Mutating a nanobody against a C-CAP/cofactor C-like domain

Let us begin with a phenylalanine, on a loop near the N-terminus of our target, a C-CAP/cofactor C-like domain-containing protein from the lamiids. The site runs from this loop across strands that mix hydrophobic and charged side chains. All structures and binding effects here are computed predictions, and experiments might disagree with them.

The target sequence is: MAQNPGSLFQGLDLPGFQDRENEVMSMDFSKAGQDKTGGEFMLSDLRGCEVRLLGGVRALFVHKLKNCKVYVGPVTGSVLIEEAKGCVFLLASHQIRIHHATECDFYLRVRSRPIIEDSTGVRFAPYRLGYAGIERDLERANLCEESGYWANVDDFRWLRAV

The starting nanobody is: QVQLVESGGGSVQAGGSLRLSCAASGSISRIYRVGWYRQAPGKQRELVAAIISSGSTNYADFVKGRFTISRDNAKNTVYLQMNSLKPEDTAVYYCKAESILALDSDDPYDYWGQGTQVTVSS

Backbone model:
């Protein structure tokens, strides 16, 4: 292992679902132990998939999704989306960054304004997801309180329709 | 913390080329995405091109194949090669780096360079 803290783009070895098509996938993180300190998860190169990530993770990275439905329990840190087309996302997180989304619907609960860039045809609504234990997961992530932030969008380019 | 230093800007006539460099230093192991942005006077800052850790790239529509983003990981540097420059490309060009994970709220999710001026004369 030759990791150097000062190296740009050194590999990130994240668990996740990669290169899948027309599948329904689920992961319940509540069974992975109480101290998931590195619970980072990646979704990449998915087409026509439905993904359910229950029980919460610390961070979620999404790259190259097309025509997917993604239902995520509370994320204690951040969500980064890089390229999504025709997708539906249910996300609860402290921060959400969205790059290059096209024709996507976002159902959000956030602690800060979502940051959106290079995106078209995107819509926003409040987060509504039900599963056994979600209230506990929201408490652990400090996301129980609903805010108006899902309707306020930071965009360095120009504002998208809300 | 992360520091970004842009270089390579300057003045050029229409049809010319410039190569911008963004050298990154500091705590950069978690940087996932580096993008070039530009801002002309009186306009909003806009994305030009981005590259992520996998090597995948994304370009704004106005680039139309004229610009290429690339990287040299050994030098911790990202480049923007700009060809067939037009007067409307005149702007300050900024490098931005984004971290994939922020585990606590004290750490920034993104970092900006100081910017470098590009001026294209007709």
């Amino acid at each position: 292992m030759a990791q150097n803290p000062g190296s740009l783009f050194q590999g990130l070895d994240l668990p996740g679902f990669q290169d899948r098509e027309n599948e329904v996938m689920s992961m319940d993180f509540s069974k992975a132990g109480q101290d998931k300190t590195g619970g980072e998860f990646m979704l990449s190169d998915l087409r026509g998939c439905e993904v359910r990530l229950l029980g919460g993770v610390r961070a979620l990275f999404v790259h190259k999704l097309k025509n997917c439905k993604v239902y995520v329990g509370p994320v204690t840190g951040s969500v980064l989306i890089e390229e999504a087309k025709g997708c539906v996302f249910l996300l609860a997180s402290h921060q959400i960054r969205i790059h290059h989304a096209t024709e996507c619907d976002f159902y959000l609960r956030v602690r800060s304004r979502p940051i959106i860039e290079d995106s078209t045809g995107v819509r926003f609504a409040p987060y509504r997801l039900g599963y056994a234990g979600i209230e506990r997961d929201l408490e652990r992530a400090n996301l129980c309180e609903e805010s108006g932030y899902w309707a306020n969008v930071d965009d360095f380019r120009w504002l998208r329709a809300v | 913390q992360v520091q970004l230093v842009e270089s390579g800007g300057g003045s050029v006539q229409a049809g010319g080329s410039l190569r911008l460099s963004c050298a990154a230093s500091g705590s950069i192991s978690r940087i996932y995405r580096v993008g070039w942005y530009r801002q002309a006077p009186g306009k909003q800052r806009e994305l030009v091109a981005a590259i992520i850790s996998s090597g995948s790239t994304n370009y704004a529509d106005f680039v139309k194949g004229r610009f290429t983003i690339s990287r040299d990981n050994a030098k911790n540097t990202v480049y923007l090669q700009m060809n067939s420059l037009k007067p409307e490309d005149t702007a300050v060009y900024y490098c931005k780096a984004e971290s994939i994970l922020a585990l606590d709220s004290d750490d920034p999710y993104d970092y900006w360079g100081q910017g470098t001026q590009v001026t294209v004369s007709s």

Numbering runs sequentially along each chain, without an antibody scheme. Our phenylalanine is target F9, and binder V34, I51, S53 and R71 gather around it. On the strands, binder R30 pairs with target E40, binder R33 with target E82 and E117, and binder E98 and D110 with target R97. Each round mutates the best design so far, which we call the parent.

If we give the starting binder L101->S and D110->Y, both in CDR3, it is predicted to bind more strongly. The leucine only grazes the target, whereas serine hydrogen bonds to target E40. Position 110 trades its salt bridge with target R97 for packing against target I115, a hydrophobic partner that suits a ring. Either mutation could be responsible, and both go forward.

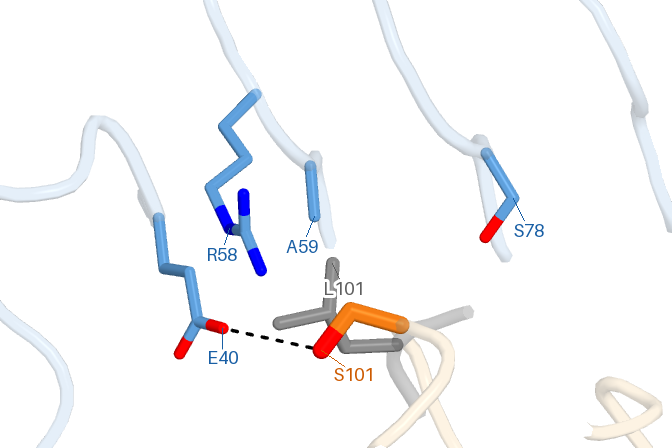
L101->S beside target E40, R58, A59 and S78, with the old side chain gray, the new one orange and target residues blue. Only one of the repeated predictions is pictured each time, with dashes for its possible hydrogen bonds; the text goes by what most predictions agree on, which may be fewer bonds.

Once G26->D in CDR1 and S56->M in CDR2 are made, the binder is expected to grip more loosely than the parent. Position 26 has no lasting contact either way. Methionine presses on target H63, which serine only brushes, but the binder shifts and loses hydrogen bonds to target E40 and S78. Making room for the longer side chain may cost more than it returns.

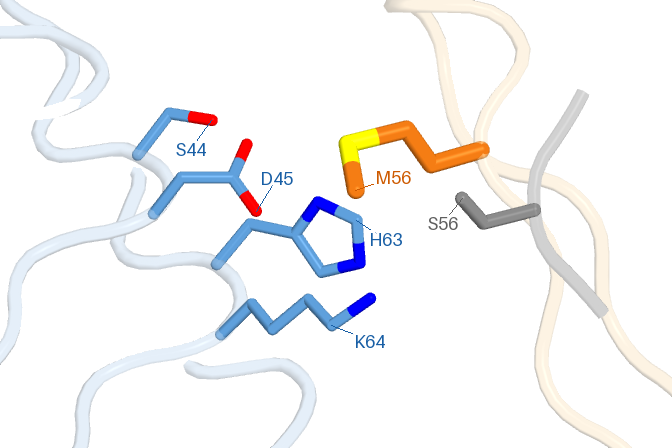
S56->M with target S44, D45, H63 and K64.

Set Y32->F in CDR1 and E98->D in CDR3 against the parent, and the predicted advantage goes to the parent. The ring at 32 moves from target L14 to L12, F61 and L80. Aspartate keeps the salt bridge with target R97 but loses the hydrogen bond to target H99, plausibly because it is one carbon shorter.

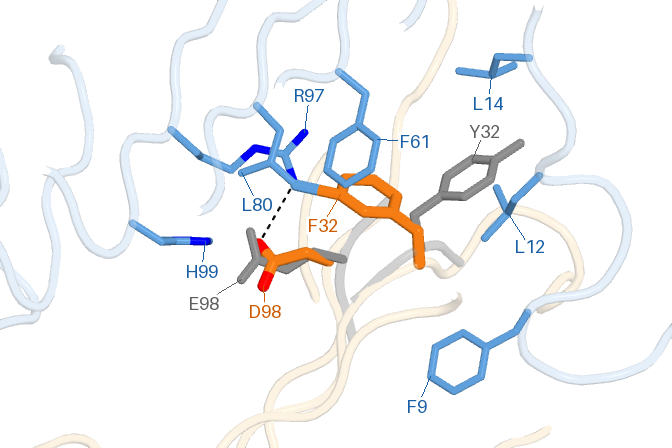
Y32->F and E98->D with target L12, L14, F61, L80, R97 and H99.

This round concerns R33->Y in CDR1 and the reversal Y110->D, and modelled binding worsens greatly. In the parent, R33 bridges target E82 and E117 and hydrogen bonds to target H99, while Y110 rests on target I115. The variant cannot be placed reliably. Since the starting design accommodates D110, suspicion falls on losing the arginine.

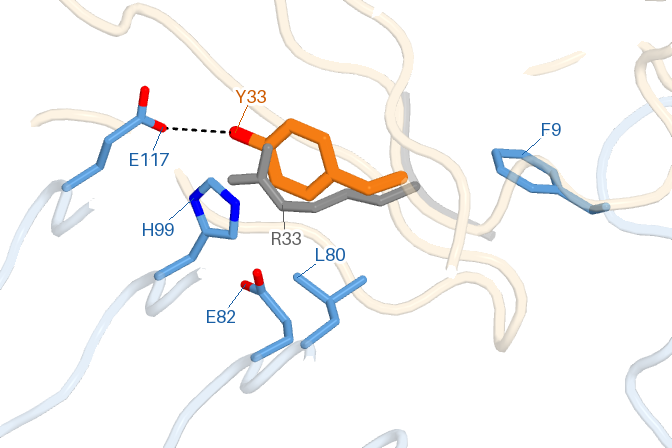
R33->Y with target E82, H99 and E117.

If we introduce S54->L in CDR2 and S99->G in CDR3, predicted binding becomes stronger. Serine 54 hardly reaches target H63, while leucine lies against both H63 and M42, perhaps burying more nonpolar surface. Glycine keeps the backbone hydrogen bond to target R97 and may let the loop settle differently. Binder Y32 also replaces S101 as a hydrogen bond partner of target E40. This variant becomes the parent.

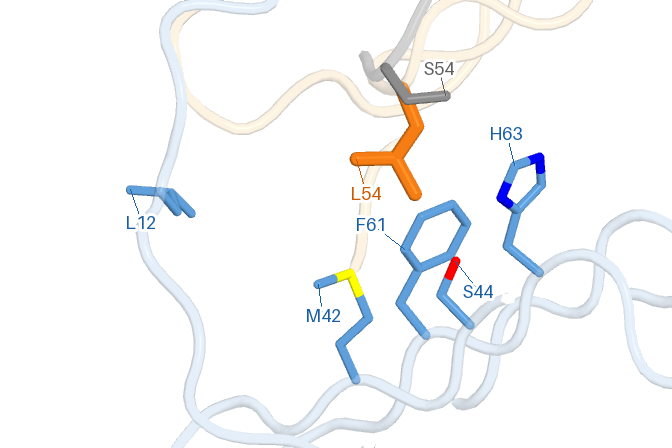
S54->L with target M42, S44, F61 and H63.

With L54->N and Y110->D in place, the computed grip is looser than the parent's. Asparagine exchanges packing on target M42 and H63 for a hydrogen bond to H63. Aspartate recovers the salt bridge with target R97 but abandons target I115, and the binder shifts, leaving its K96 near that positively charged arginine. Together, the polar contacts seem a poor substitute for the packing.

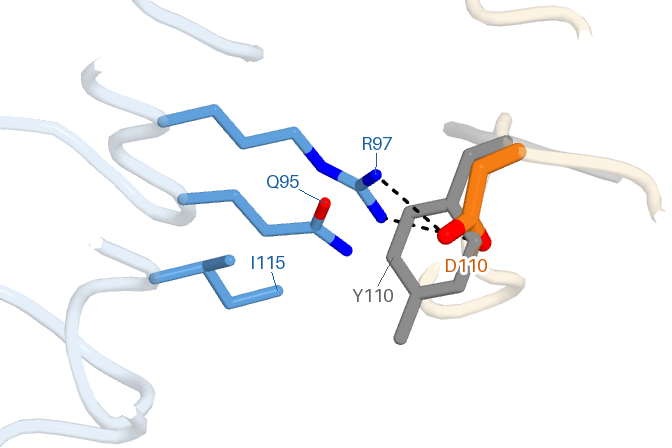
Y110->D with target Q95, R97 and I115.

Compare R33->Q plus Y109->F, in CDR3, with the parent, and the prediction favors the parent by far. No dependable bound arrangement emerges. The parent's Y109 works through packing on target S78, Q95 and R97 and a backbone hydrogen bond, which phenylalanine could in principle preserve. Neutral glutamine cannot replace arginine's salt bridges, so it is the likelier cause.

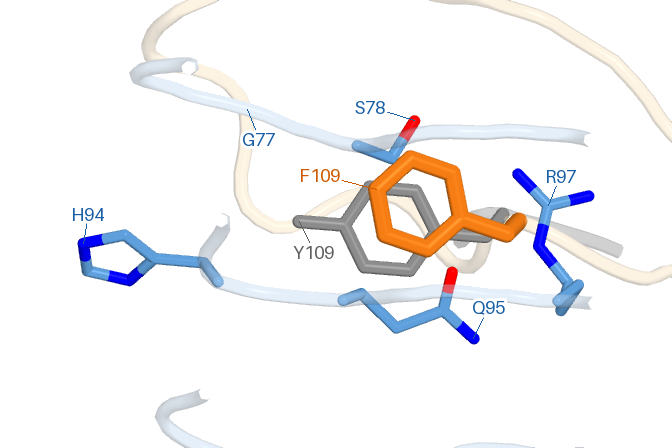
Y109->F, laid onto the parent's pose, with target G77, S78, Q95 and R97.

We turn to I28->V and Y32->W, both in CDR1, and predicted binding falls sharply. Valine touches target G6, S7 and L8 just as isoleucine does. Tryptophan stays on target F61 but trades L14 and the E40 hydrogen bond for L80 and E82. The binder shifts, and CDR3 loses packing on target R58, A59 and S78, suggesting that the larger ring fits awkwardly.

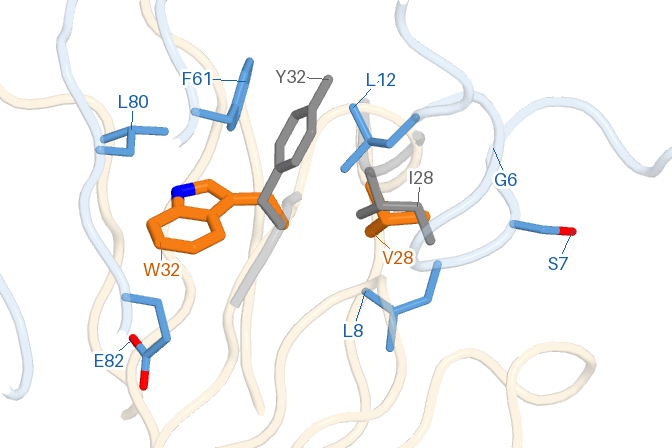
Y32->W and I28->V with target G6, S7, L8, F61, L80 and E82.

If the parent receives G26->F and R33->D, it is expected to bind far less strongly. The glycine merely skims target G6, and the variant has no reliable placement to inspect. Aspartate would, however, bring a negative charge toward target E82 and E117, probably turning attraction into repulsion.

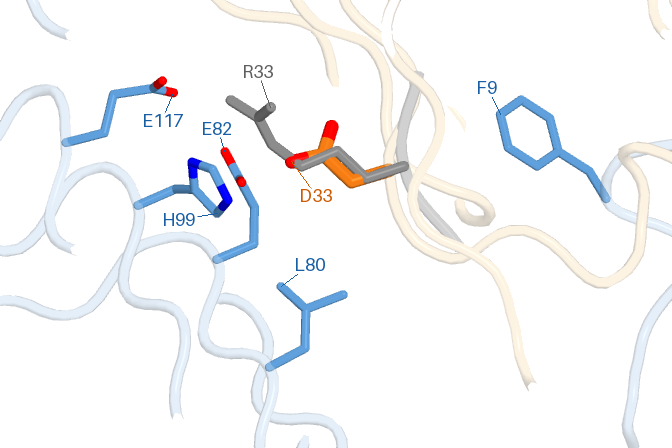
R33->D, laid onto the parent's pose, with target E82, H99 and E117.

Once we make Y32->I and R33->T, the modelled hold is much looser. The parent's Y32 lies on target L14 and F61 and hydrogen bonds to target E40, while R33 engages the acidic pair. Without the ring and the charge, the binder's position becomes uncertain, and we cannot separate the two losses.

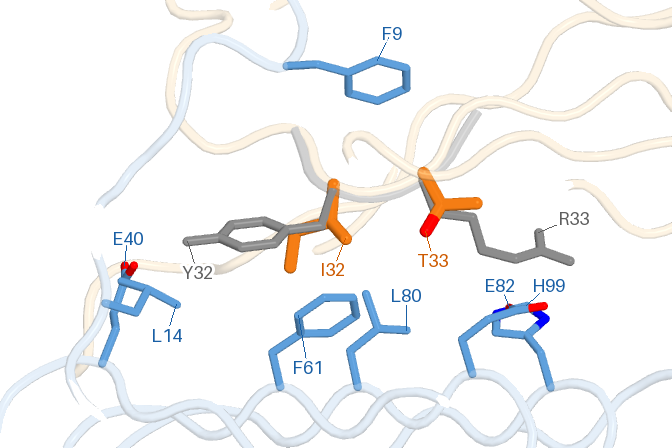
Y32->I and R33->T, laid onto the parent's pose, with target L14, E40, F61 and E82.

Y32->F with L54->G, weighed against the parent, gives roughly a predicted tie. Phenylalanine keeps target L14 and F61 without the hydrogen bond to E40. Glycine gives up target M42 and H63, while binder S29 and S53 gain contacts with target G11 and L12. Either the hydroxyl and the leucine contribute little, or these gains compensate. We keep the parent.

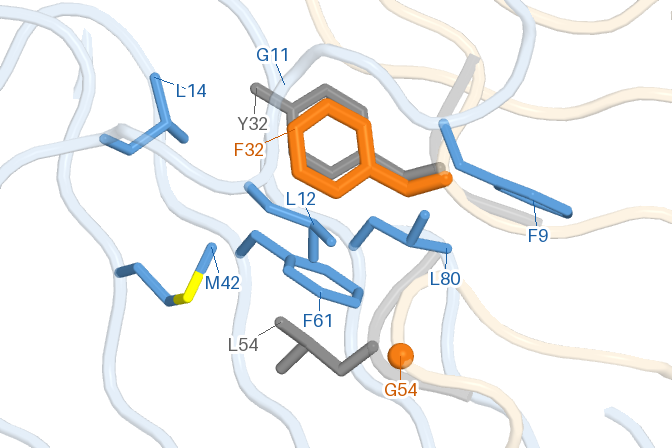
Y32->F and L54->G with target G11, L12, L14, M42 and F61.

Here the mutations are R30->D in CDR1 and I100->L in CDR3, and computed binding worsens greatly. In the parent, R30 forms a salt bridge with target E40, and I100 sits against target E40, A59 and L80. The variant yields no trustworthy complex. An acid facing E40 is the natural suspect, though leucine's different branching may contribute.

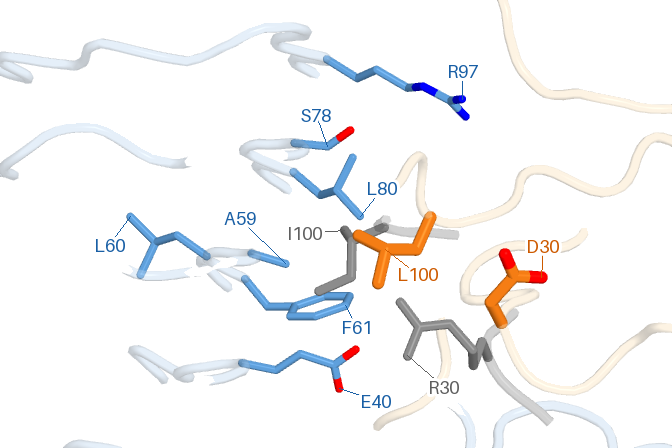
I100->L and R30->D with target E40, A59, F61 and L80.

If we combine E98->F with I100->L, the binder is predicted to bind about as strongly as the parent. It sits differently, however. Position 98 leaves target R97 and H99 for H63 and E82, and position 100 moves to target F61. The tie therefore says little about how either mutation suits the original arrangement, and neither goes forward.

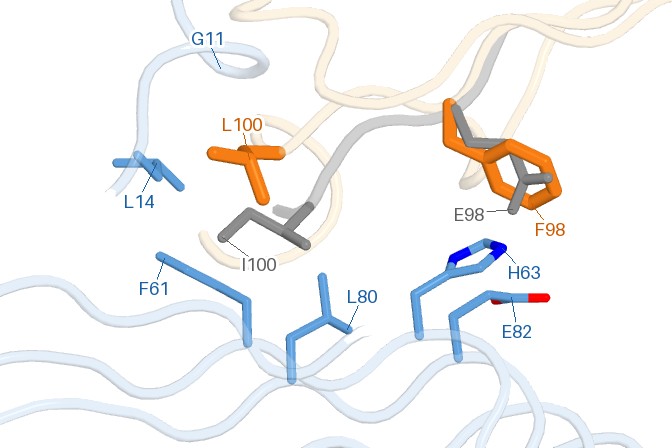
I100->L and E98->F, with the parent laid onto the new pose, beside target F61, H63, L80 and E82.

After Y32->F and I100->Y, the expected grip is far looser than the parent's. Phenylalanine keeps target F61 and picks up L80, losing L14 and the E40 hydrogen bond. Tyrosine 100 retains target E40 but loses A59 and L80, and binder Y110 comes away from target R97 and I115. Since Y32->F also appears in a tie, the bulky ring at 100 seems the greater problem.

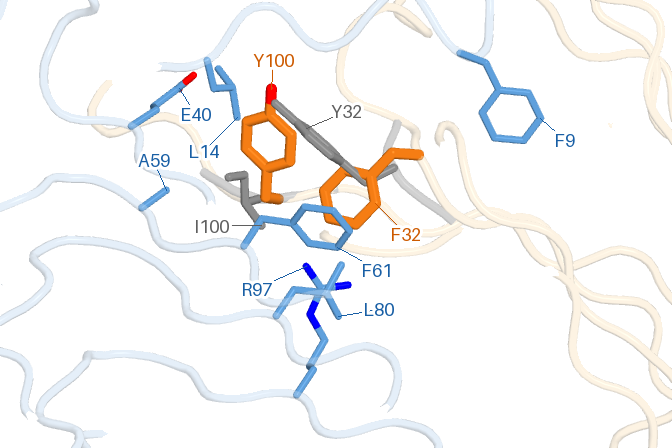
I100->Y and Y32->F with target L14, E40, A59, F61 and L80.

Put R33->Y and G99->S against the parent, and the parent has a large predicted advantage. Tyrosine still lies against target E82 and H99, but the salt bridges and the H99 hydrogen bond are gone. Position 99 also loses its backbone bond to target R97. Earlier parents tolerate serine there, which suggests that the main trouble is packing without charge at 33.

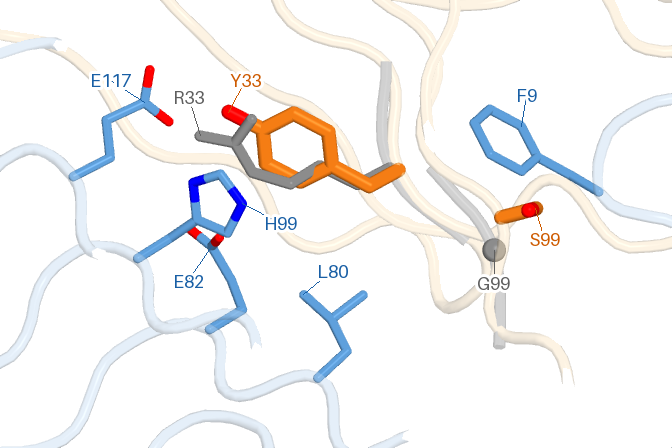
R33->Y and G99->S with target L80, E82, H99 and E117.

Now consider S53->I in CDR2 and D106->G in CDR3, with which predicted binding improves. Isoleucine keeps serine's contact with target F9 and also reaches target F61, a sensible setting for a hydrophobic side chain, although binder Y32 loses its hydrogen bond to target E40. Position 106 has no stable contact before or after, so contacts cannot explain any part it plays. Both mutations are kept.

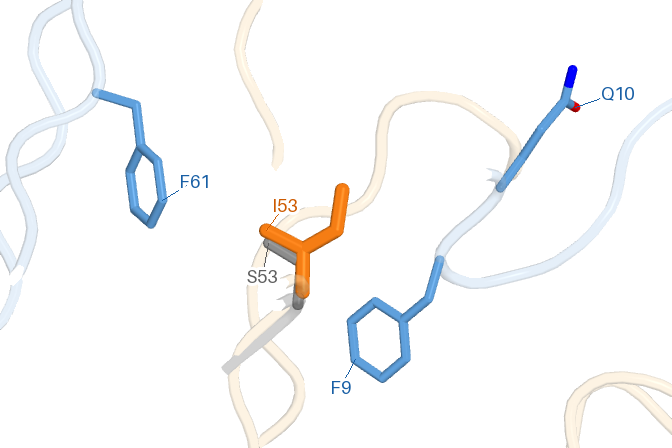
S53->I with target F9, Q10 and F61.

That gives us the best design overall, carrying S53->I, S54->L, S99->G, L101->S, D106->G and D110->Y. It is predicted to bind far better than the start, with a confidently modelled interface.

Its sequence is: QVQLVESGGGSVQAGGSLRLSCAASGSISRIYRVGWYRQAPGKQRELVAAIIILGSTNYADFVKGRFTISRDNAKNTVYLQMNSLKPEDTAVYYCKAEGISALDSGDPYYYWGQGTQVTVSS

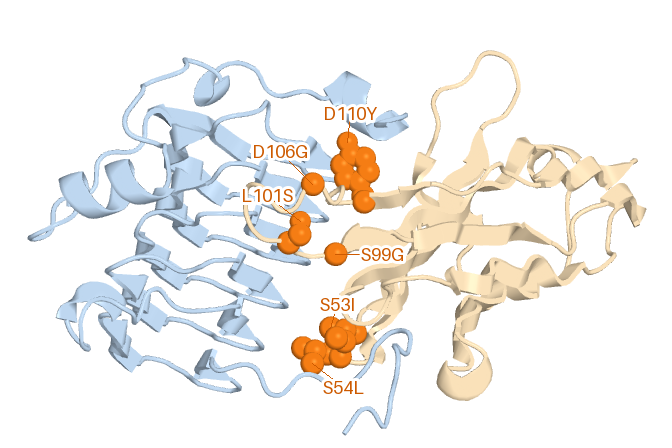
The whole final complex, with the target pale blue, the binder pale orange and side chains that differ from the start as orange spheres.

So what does this target want? The predictions favor, first, matching charges: binder R33 against target E82 and E117, and binder R30 against target E40. Every variant replacing either arginine fares far worse, though each carries a second mutation. In this pose, glutamate at binder 98 has the reach to engage both target R97 and H99.

They also favor well-fitted hydrophobic packing. Binder I28 and I31 cover target L8, while binder V34, I51 and I53 surround target F9, with I53 extending to target F61. Position 32 appears to suit a single aromatic ring, and position 100 an aliphatic side chain over target A59 and L80. Tyrosine at 110 covers target R97 and I115, beside backbone hydrogen bonds to that arginine from binder G99 and Y109. Leucine at 54 fits against target H63 but seems dispensable.

Bearing in mind that every mutation comes paired, the predictions argue against a neutral or acidic residue at binder 33, aspartate at 30 or 110, tryptophan at 32 and tyrosine at 100. They favor adding packing where there is room, while leaving the binder's arginines paired with the target's glutamates.